# Mutating a minibinder against an EthD domain-containing protein

The target is an EthD domain-containing protein from *Neoarthrinium moseri*.

Target sequence: MSKLERVLRLAGTYRRSENLSEKQFYEYISGRHGVECAKIHAKYGVLKYQMAFNTASMRALADSMRISYRMDDHDVEIEYYFKDAAALVALSADKDFQALHIECLPYVQINKSTATMTWIEVYVDNGELVNISSEGKSLQPSFEEQSSVEPALPVANYHDDAGNA

Starting binder: KISLFEAIREGMTPEEKLQFLLEVKEIVIDREESLRKENKGTGLFTDEQLEALTKAMFDAKKEVLDEAIEEVKNS

Modelled complex:
């Protein structure tokens, strides 16, 4: 059953500010922002933190291979993976993290940013089939379990601390 | 270790930095008000939990913004 343990994904897409080249944006986001944020994410138990740069050359490659009918034009997608939202709450309370978040705002167009928060389902992991029975049936949760928000709720920050802090 | 003043780049004048930080602060205040308003009807959290969540999500950011604003005003 351990393969059915739920992982929460937070992902955002961002378009660089109009005054920046792709190279300037990449050098800041990959070179400084990602490095400094990763140190803080590791402190709060973020399971994975990664960035996918949607450069013009990568979009041209994908288009030439006819992979998608519509290509997104964001510059980067940034992804976080956690057990639940407690890590997100802890990150939000960290002043160094907030300083980094505010630092990056001039580099992005705030009004063109998007976000999703989702439970993920894994079917292939490092080339191996996972969460599929020997009979070829899905071991993923029911829709009711998949769409449930209770397992994402940050329990440790509210139940114990509300009375003791 | 991380100074917001060092982080603001791209050749902004002190006046531009201040205006930017004030605009960000307005966005943060609006988001905080929206959290309080939207969570009234959800039933996911007790009133105590909602207060703790709101503080956790916004207090540090407001503090950093206020410090940065003061820093720019004194530069």

All structures and effects on binding here are computed predictions, presumably reasonable but not measured.

## Trial 1: Leu53Lys

Q: Leu53, in the binder's second helix, only grazes target Val89 and Tyr158. What does lysine do here?

A: It ranks about the same, so the starting design remains the incumbent. The pose shifts, and Lys53 rests against target Ala152 and Pro154, hydrogen-bonding to the Ala152 backbone. Binder Met57 gains contacts while Ala52 loses one, with no net benefit.

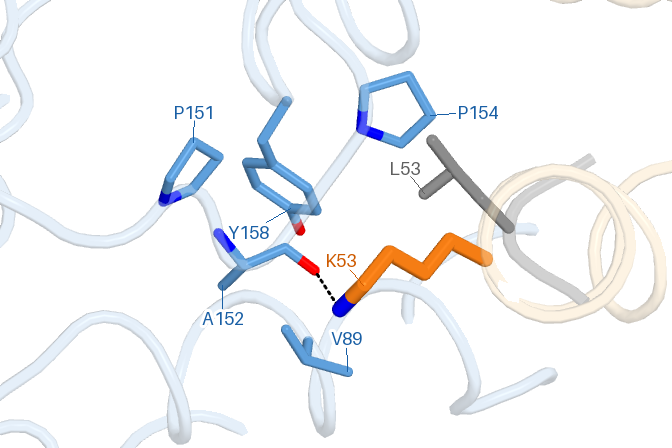
Leu53Lys, with the old side chain gray, the new one orange, and target residues including Ala152 and Pro154 blue. Throughout, dashed lines are the polar contacts of just the one model drawn; the discussion ignores those that don't recur across predictions.

## Trial 2: Leu4Phe and Val64Ile

Q: Binder loop residue Leu4 touches target Ile102 and Glu103; second-helix Val64 sits against target Lys95, Ala99 and Ile102. What if they become phenylalanine and isoleucine?

A: The pair ranks worse, and the binder cannot be placed reliably. Extra bulk may crowd the surface around target Ile102, though either mutation could be responsible.

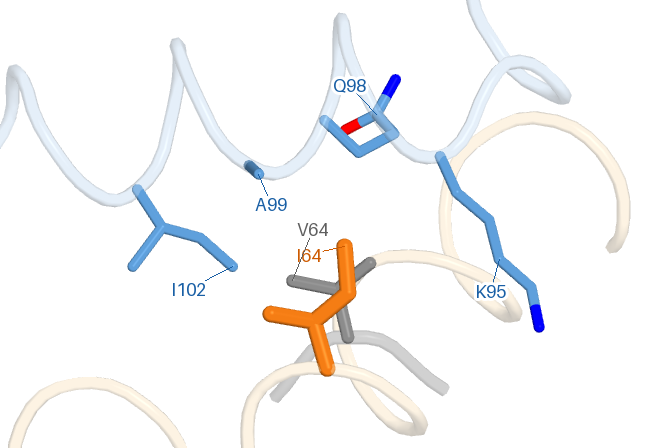
Val64Ile beside target Lys95, Ala99 and Ile102.

## Trial 3: Ala7Tyr

Q: Ala7, in the binder's opening loop, contacts target Glu103. How does tyrosine compare?

A: The ranking hardly moves. In a shifted pose, Tyr7 lies against target Arg32 and binder Ile2 reaches target Asp96 and Ala99, while binder Met57 leaves target Val89. Gains and losses may cancel.

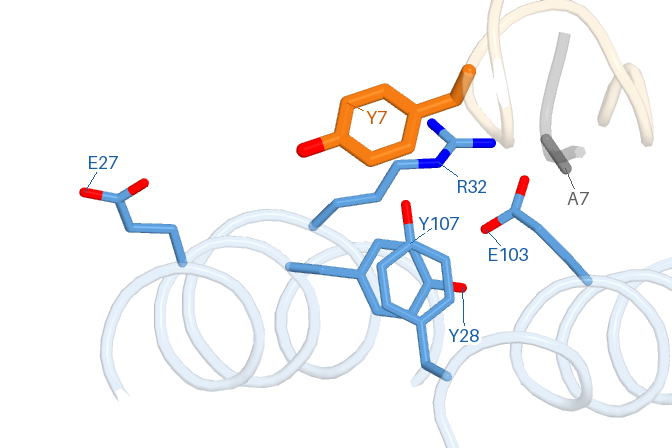
Ala7Tyr near target Tyr28, Arg32 and Glu103.

## Trial 4: Val64Ser

Q: Binder Val64 nestles among target Lys95, Ala99 and Ile102. What happens with a small, polar serine?

A: It ranks far worse, with no dependable pose. Serine probably strips away hydrophobic packing and leaves a hydroxyl in a nonpolar spot.

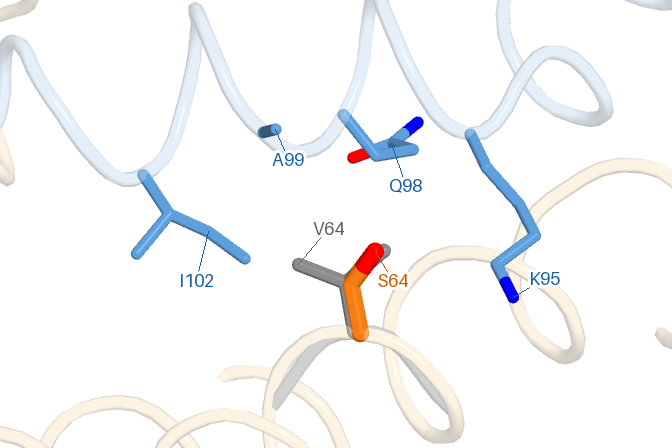
Val64Ser, overlaid on the incumbent's pose, with target Lys95, Ala99 and Ile102.

## Trial 5: Phe45Leu

Q: Phe45, in the loop between the binder's helices, leans on target Leu153. How does leucine fare?

A: The mutation is computed to be unfavorable, and the binder's placement becomes uncertain. Leucine is also hydrophobic, so the ring's reach or flat face probably matters.

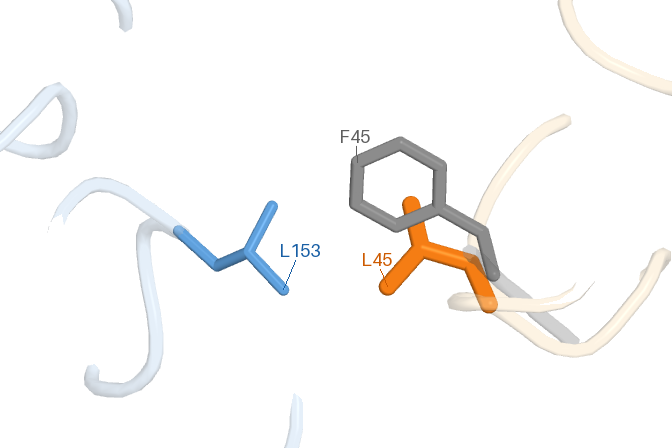
Phe45Leu, overlaid on the incumbent's pose, with target Leu153.

## Trial 6: Leu53Tyr and Ala60Tyr

Q: On the binder's second helix, Leu53 skims target Val89 and Tyr158, and Ala60 meets target Ala93. What do two tyrosines do?

A: Together they rank worse and yield no trustworthy pose. A ring may not fit where alanine approaches the target helix, but that mutation is not tested alone.

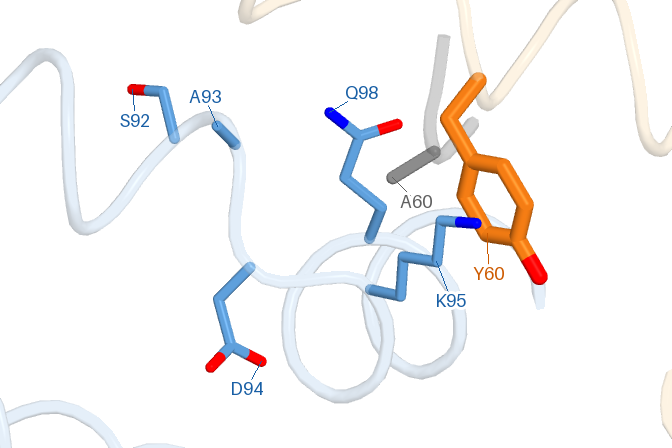
Ala60Tyr beside target Ser92, Ala93 and Lys95.

## Trial 7: Leu53Trp

Q: Binder Leu53 makes only glancing contact with target Val89 and Tyr158. What about tryptophan?

A: It ranks roughly level with the incumbent. Trp53 settles against target Val89 and Pro154. Since lysine is also neutral, this position seems roomy and of little influence.

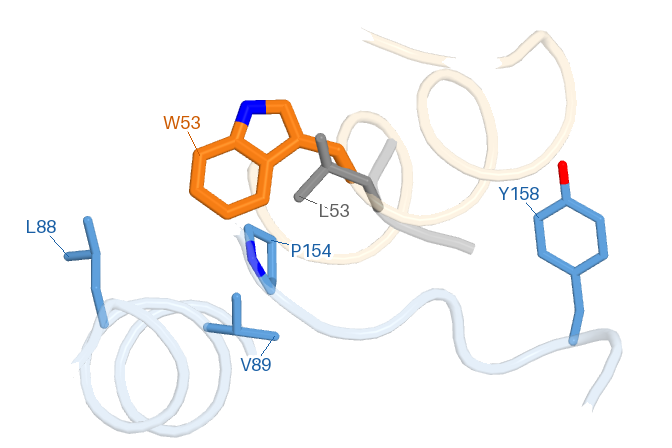
Leu53Trp with target Val89, Pro154 and Tyr158.

## Trial 8: Glu48Gly

Q: Glu48, early in the binder's second helix, has no lasting target contact. Does glycine change anything?

A: The variant ranks worse, and its pose is uncertain. Contacts do not explain this. Flexible glycine may weaken the helix that presents other residues to the target.

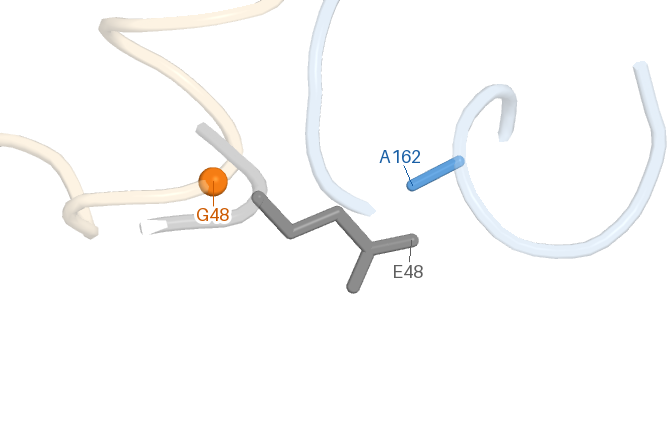
Glu48Gly, overlaid on the incumbent's pose, with target Ala162.

## Trial 9: Met57Leu

Q: Met57, midway along the binder's second helix, touches target Val89 and Ser92. How does leucine compare?

A: Leucine ranks better, and this design becomes the incumbent. Leu57 keeps only the Val89 contact, while binder Leu44 now meets target Leu153. A less flexible, branched side chain may seat the helix more snugly.

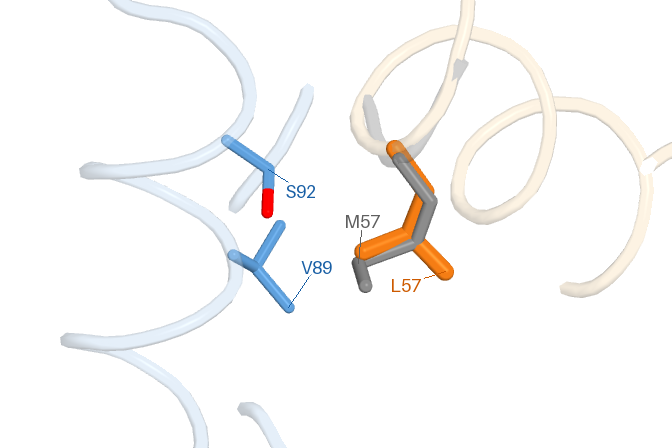
Met57Leu beside target Val89 and Ser92.

## Trial 10: Phe20Val and Lys61Thr

Q: Phe20, on the binder's first helix, covers target Leu105 and Pro106. Lys61, on its second, lies along target Gln98 and Ile102 and hydrogen-bonds to His101. What follows from valine and threonine, respectively?

A: The combination is computed to be strongly unfavorable, with no reliable placement. Both replacements are shorter and less suited to helices, so either may lose its reach to the target.

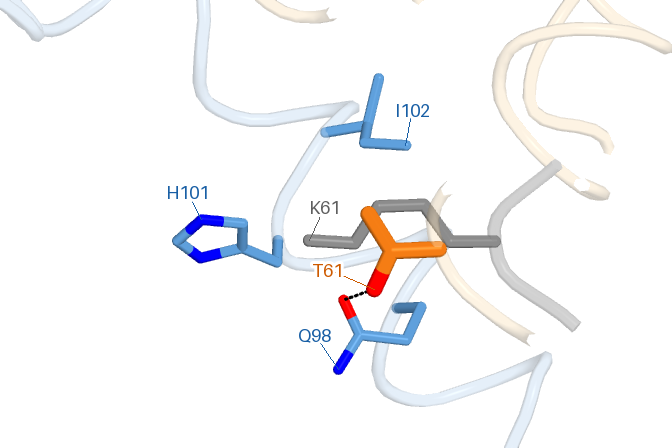
Lys61Thr with target Gln98, His101 and Ile102.

## Trial 11: Phe20Leu and Leu57Glu

Q: Binder Phe20 contacts target Leu105 and Pro106, and binder Leu57 contacts target Val89. What if they become leucine and glutamate?

A: This ranks worse. The pose shifts, Leu20 retains only Pro106, and Glu57 merely brushes target Ser92 and Gln98. The binder's opening loop gains contacts, but its Leu44 and Ala60 lose theirs. Reduced hydrophobic packing at either mutated site is a plausible cause.

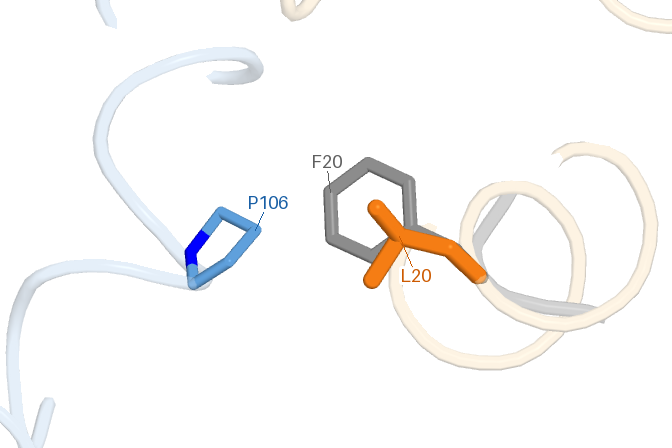
Phe20Leu by target Pro106, with the old binder overlaid on the new pose.

## Trial 12: Glu63Lys

Q: Glu63, on the binder's second helix, rests against target Lys95 and forms a salt bridge with it. What does lysine do?

A: The design ranks far worse and has no convincing pose. Reversing the charge probably turns attraction to Lys95 into repulsion.

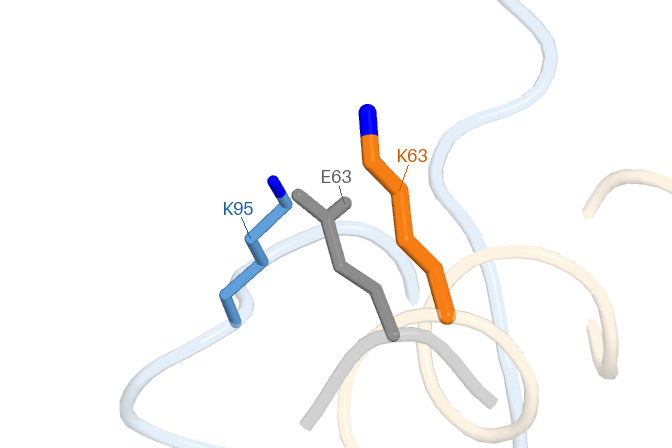
Glu63Lys beside target Lys95.

## Trial 13: Lys61Asn and Glu63Gln

Q: Binder Lys61 engages target Gln98, His101 and Ile102, while binder Glu63 pairs with target Lys95. How do the neutral amides asparagine and glutamine fare?

A: They are computed to be highly unfavorable, leaving the pose unresolved. Glutamine cannot form a salt bridge, and asparagine lacks lysine's long nonpolar stem. Either loss, or both, could account for it.

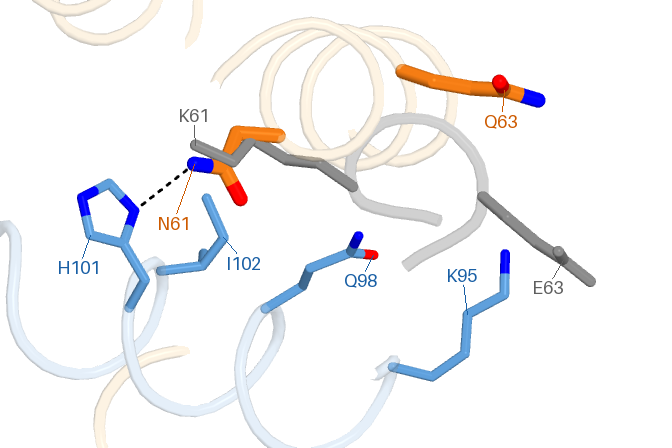
Lys61Asn and Glu63Gln with target Lys95, Gln98, His101 and Ile102.

## Trial 14: Leu4Gly and Met12Pro

Q: In the binder's opening loop, Leu4 touches target Ile102 and Glu103, and Met12 has no consistent target partner. What do glycine and proline bring?

A: The ranking is essentially unchanged. Gly4 just grazes target Pro106, and Pro12 finds no regular contact. The leucine seems dispensable, unless proline compensates for its loss.

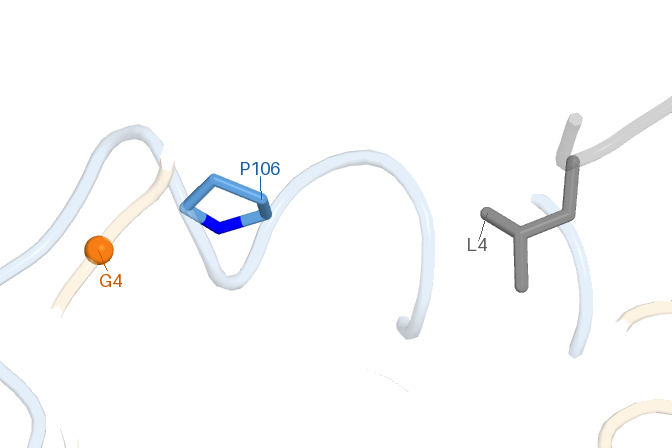
Leu4Gly by target Pro106, with the old binder overlaid on the new pose.

## Trial 15: Lys55Arg

Q: Lys55, on the binder's second helix, makes no sustained target contact. Does arginine matter?

A: It ranks about the same. Arg55 also lacks a steady partner, and keeping the charge probably leaves the helix undisturbed.

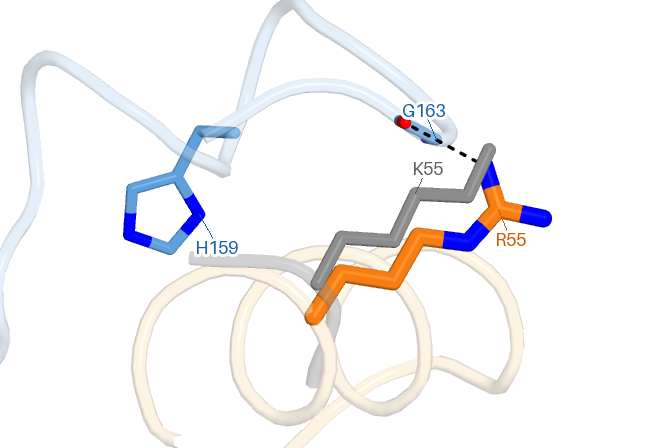
Lys55Arg with target His159 and Gly163.

## Trial 16: Leu4Arg and Phe45Tyr

Q: Binder Leu4 meets target Ile102 and Glu103, and binder Phe45 meets target Leu153. What if these loop residues become arginine and tyrosine?

A: The pair is computed to be favorable and joins Met57Leu in the incumbent. In a shifted pose, Tyr45 lies against target Pro151 and Leu153 and hydrogen-bonds to the Ala152 backbone. Arg4 lightly touches target Arg32, Asp96, Ala99 and Glu103. Binder Leu44 moves from target Leu153 to Pro151, and binder Gln49 and Ala56 reach target Leu153 and Pro154, respectively. Keeping the ring while adding a hydroxyl may suit this target loop, but neither mutation can be credited alone.

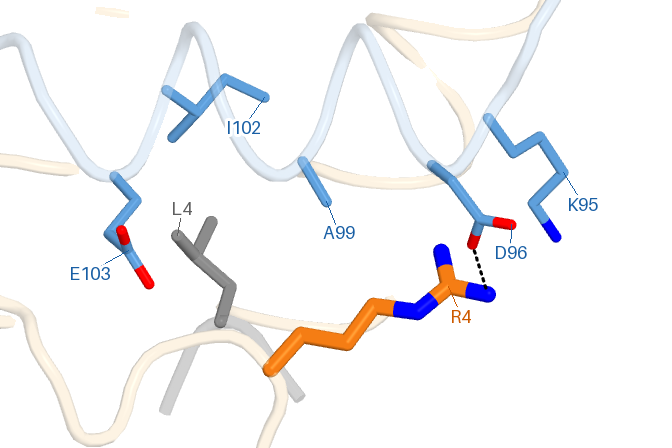
Leu4Arg near target Asp96, Ala99 and Glu103.

## Trial 17: Leu21Phe

Q: Leu21, on the binder's first helix, scarcely reaches target Ile102. How does phenylalanine fare?

A: It ranks better and is kept. Phe21 packs against Ile102, probably filling space that leucine leaves open. Binder Ile2 and Arg4 gain contact with target Glu36 and Lys95, respectively, and the backbone of binder Ser3 hydrogen-bonds to target Arg32. Binder Lys61 loses its bond to target His101.

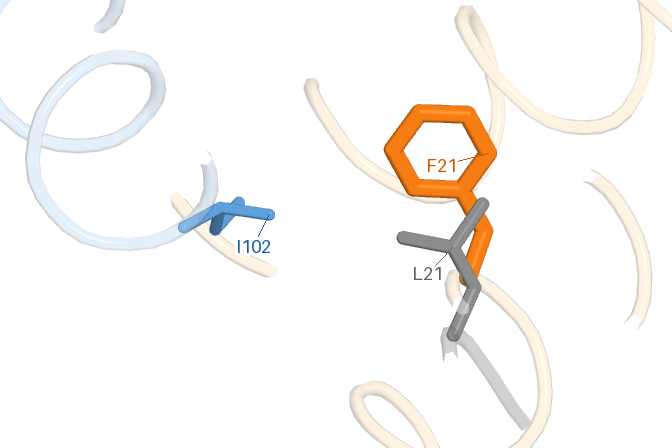
Leu21Phe beside target Ile102.

## The final design

The overall best carries Leu4Arg, Leu21Phe, Phe45Tyr and Met57Leu. It ranks far better than the start, with a confidently predicted interface.

Final sequence: KISRFEAIREGMTPEEKLQFFLEVKEIVIDREESLRKENKGTGLYTDEQLEALTKALFDAKKEVLDEAIEEVKNS

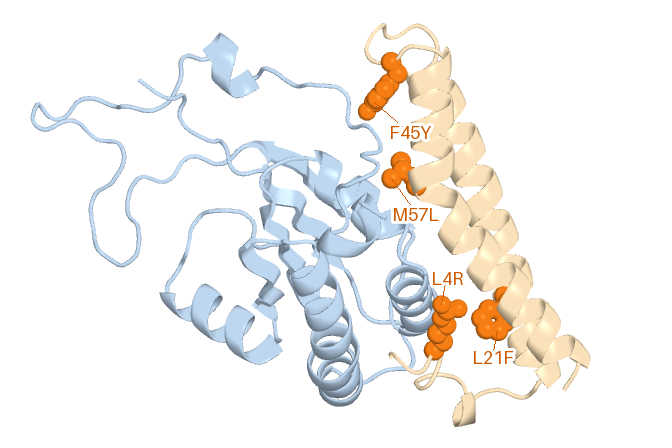
The final complex, with the target pale blue, the binder pale orange and the mutated side chains as orange spheres.

## What this target wants

The predictions favor hydrophobic cover around target Ile102, supplied by binder Phe20, Phe21, Val24, Val64 and Leu65, alongside the long stem of Lys61. They also favor negative charge facing target Lys95, where binder Glu63 and Glu67 form salt bridges, and leucine at binder position 57 against target Val89.

Binder position 45 appears to need an aromatic ring against the target loop around Leu153. The binder's opening loop seems more tolerant; in the final model, its Arg4 forms a salt bridge with target Asp96. Extra contacts from binder position 53 bring no predicted gain.

In the binder, the predictions argue against serine at 64, positive charge at 63, leucine at 45 and glycine at 48. Shortening 20 or 61, enlarging 60 or 64, and charging 57 also look risky, though that evidence comes only from paired mutations.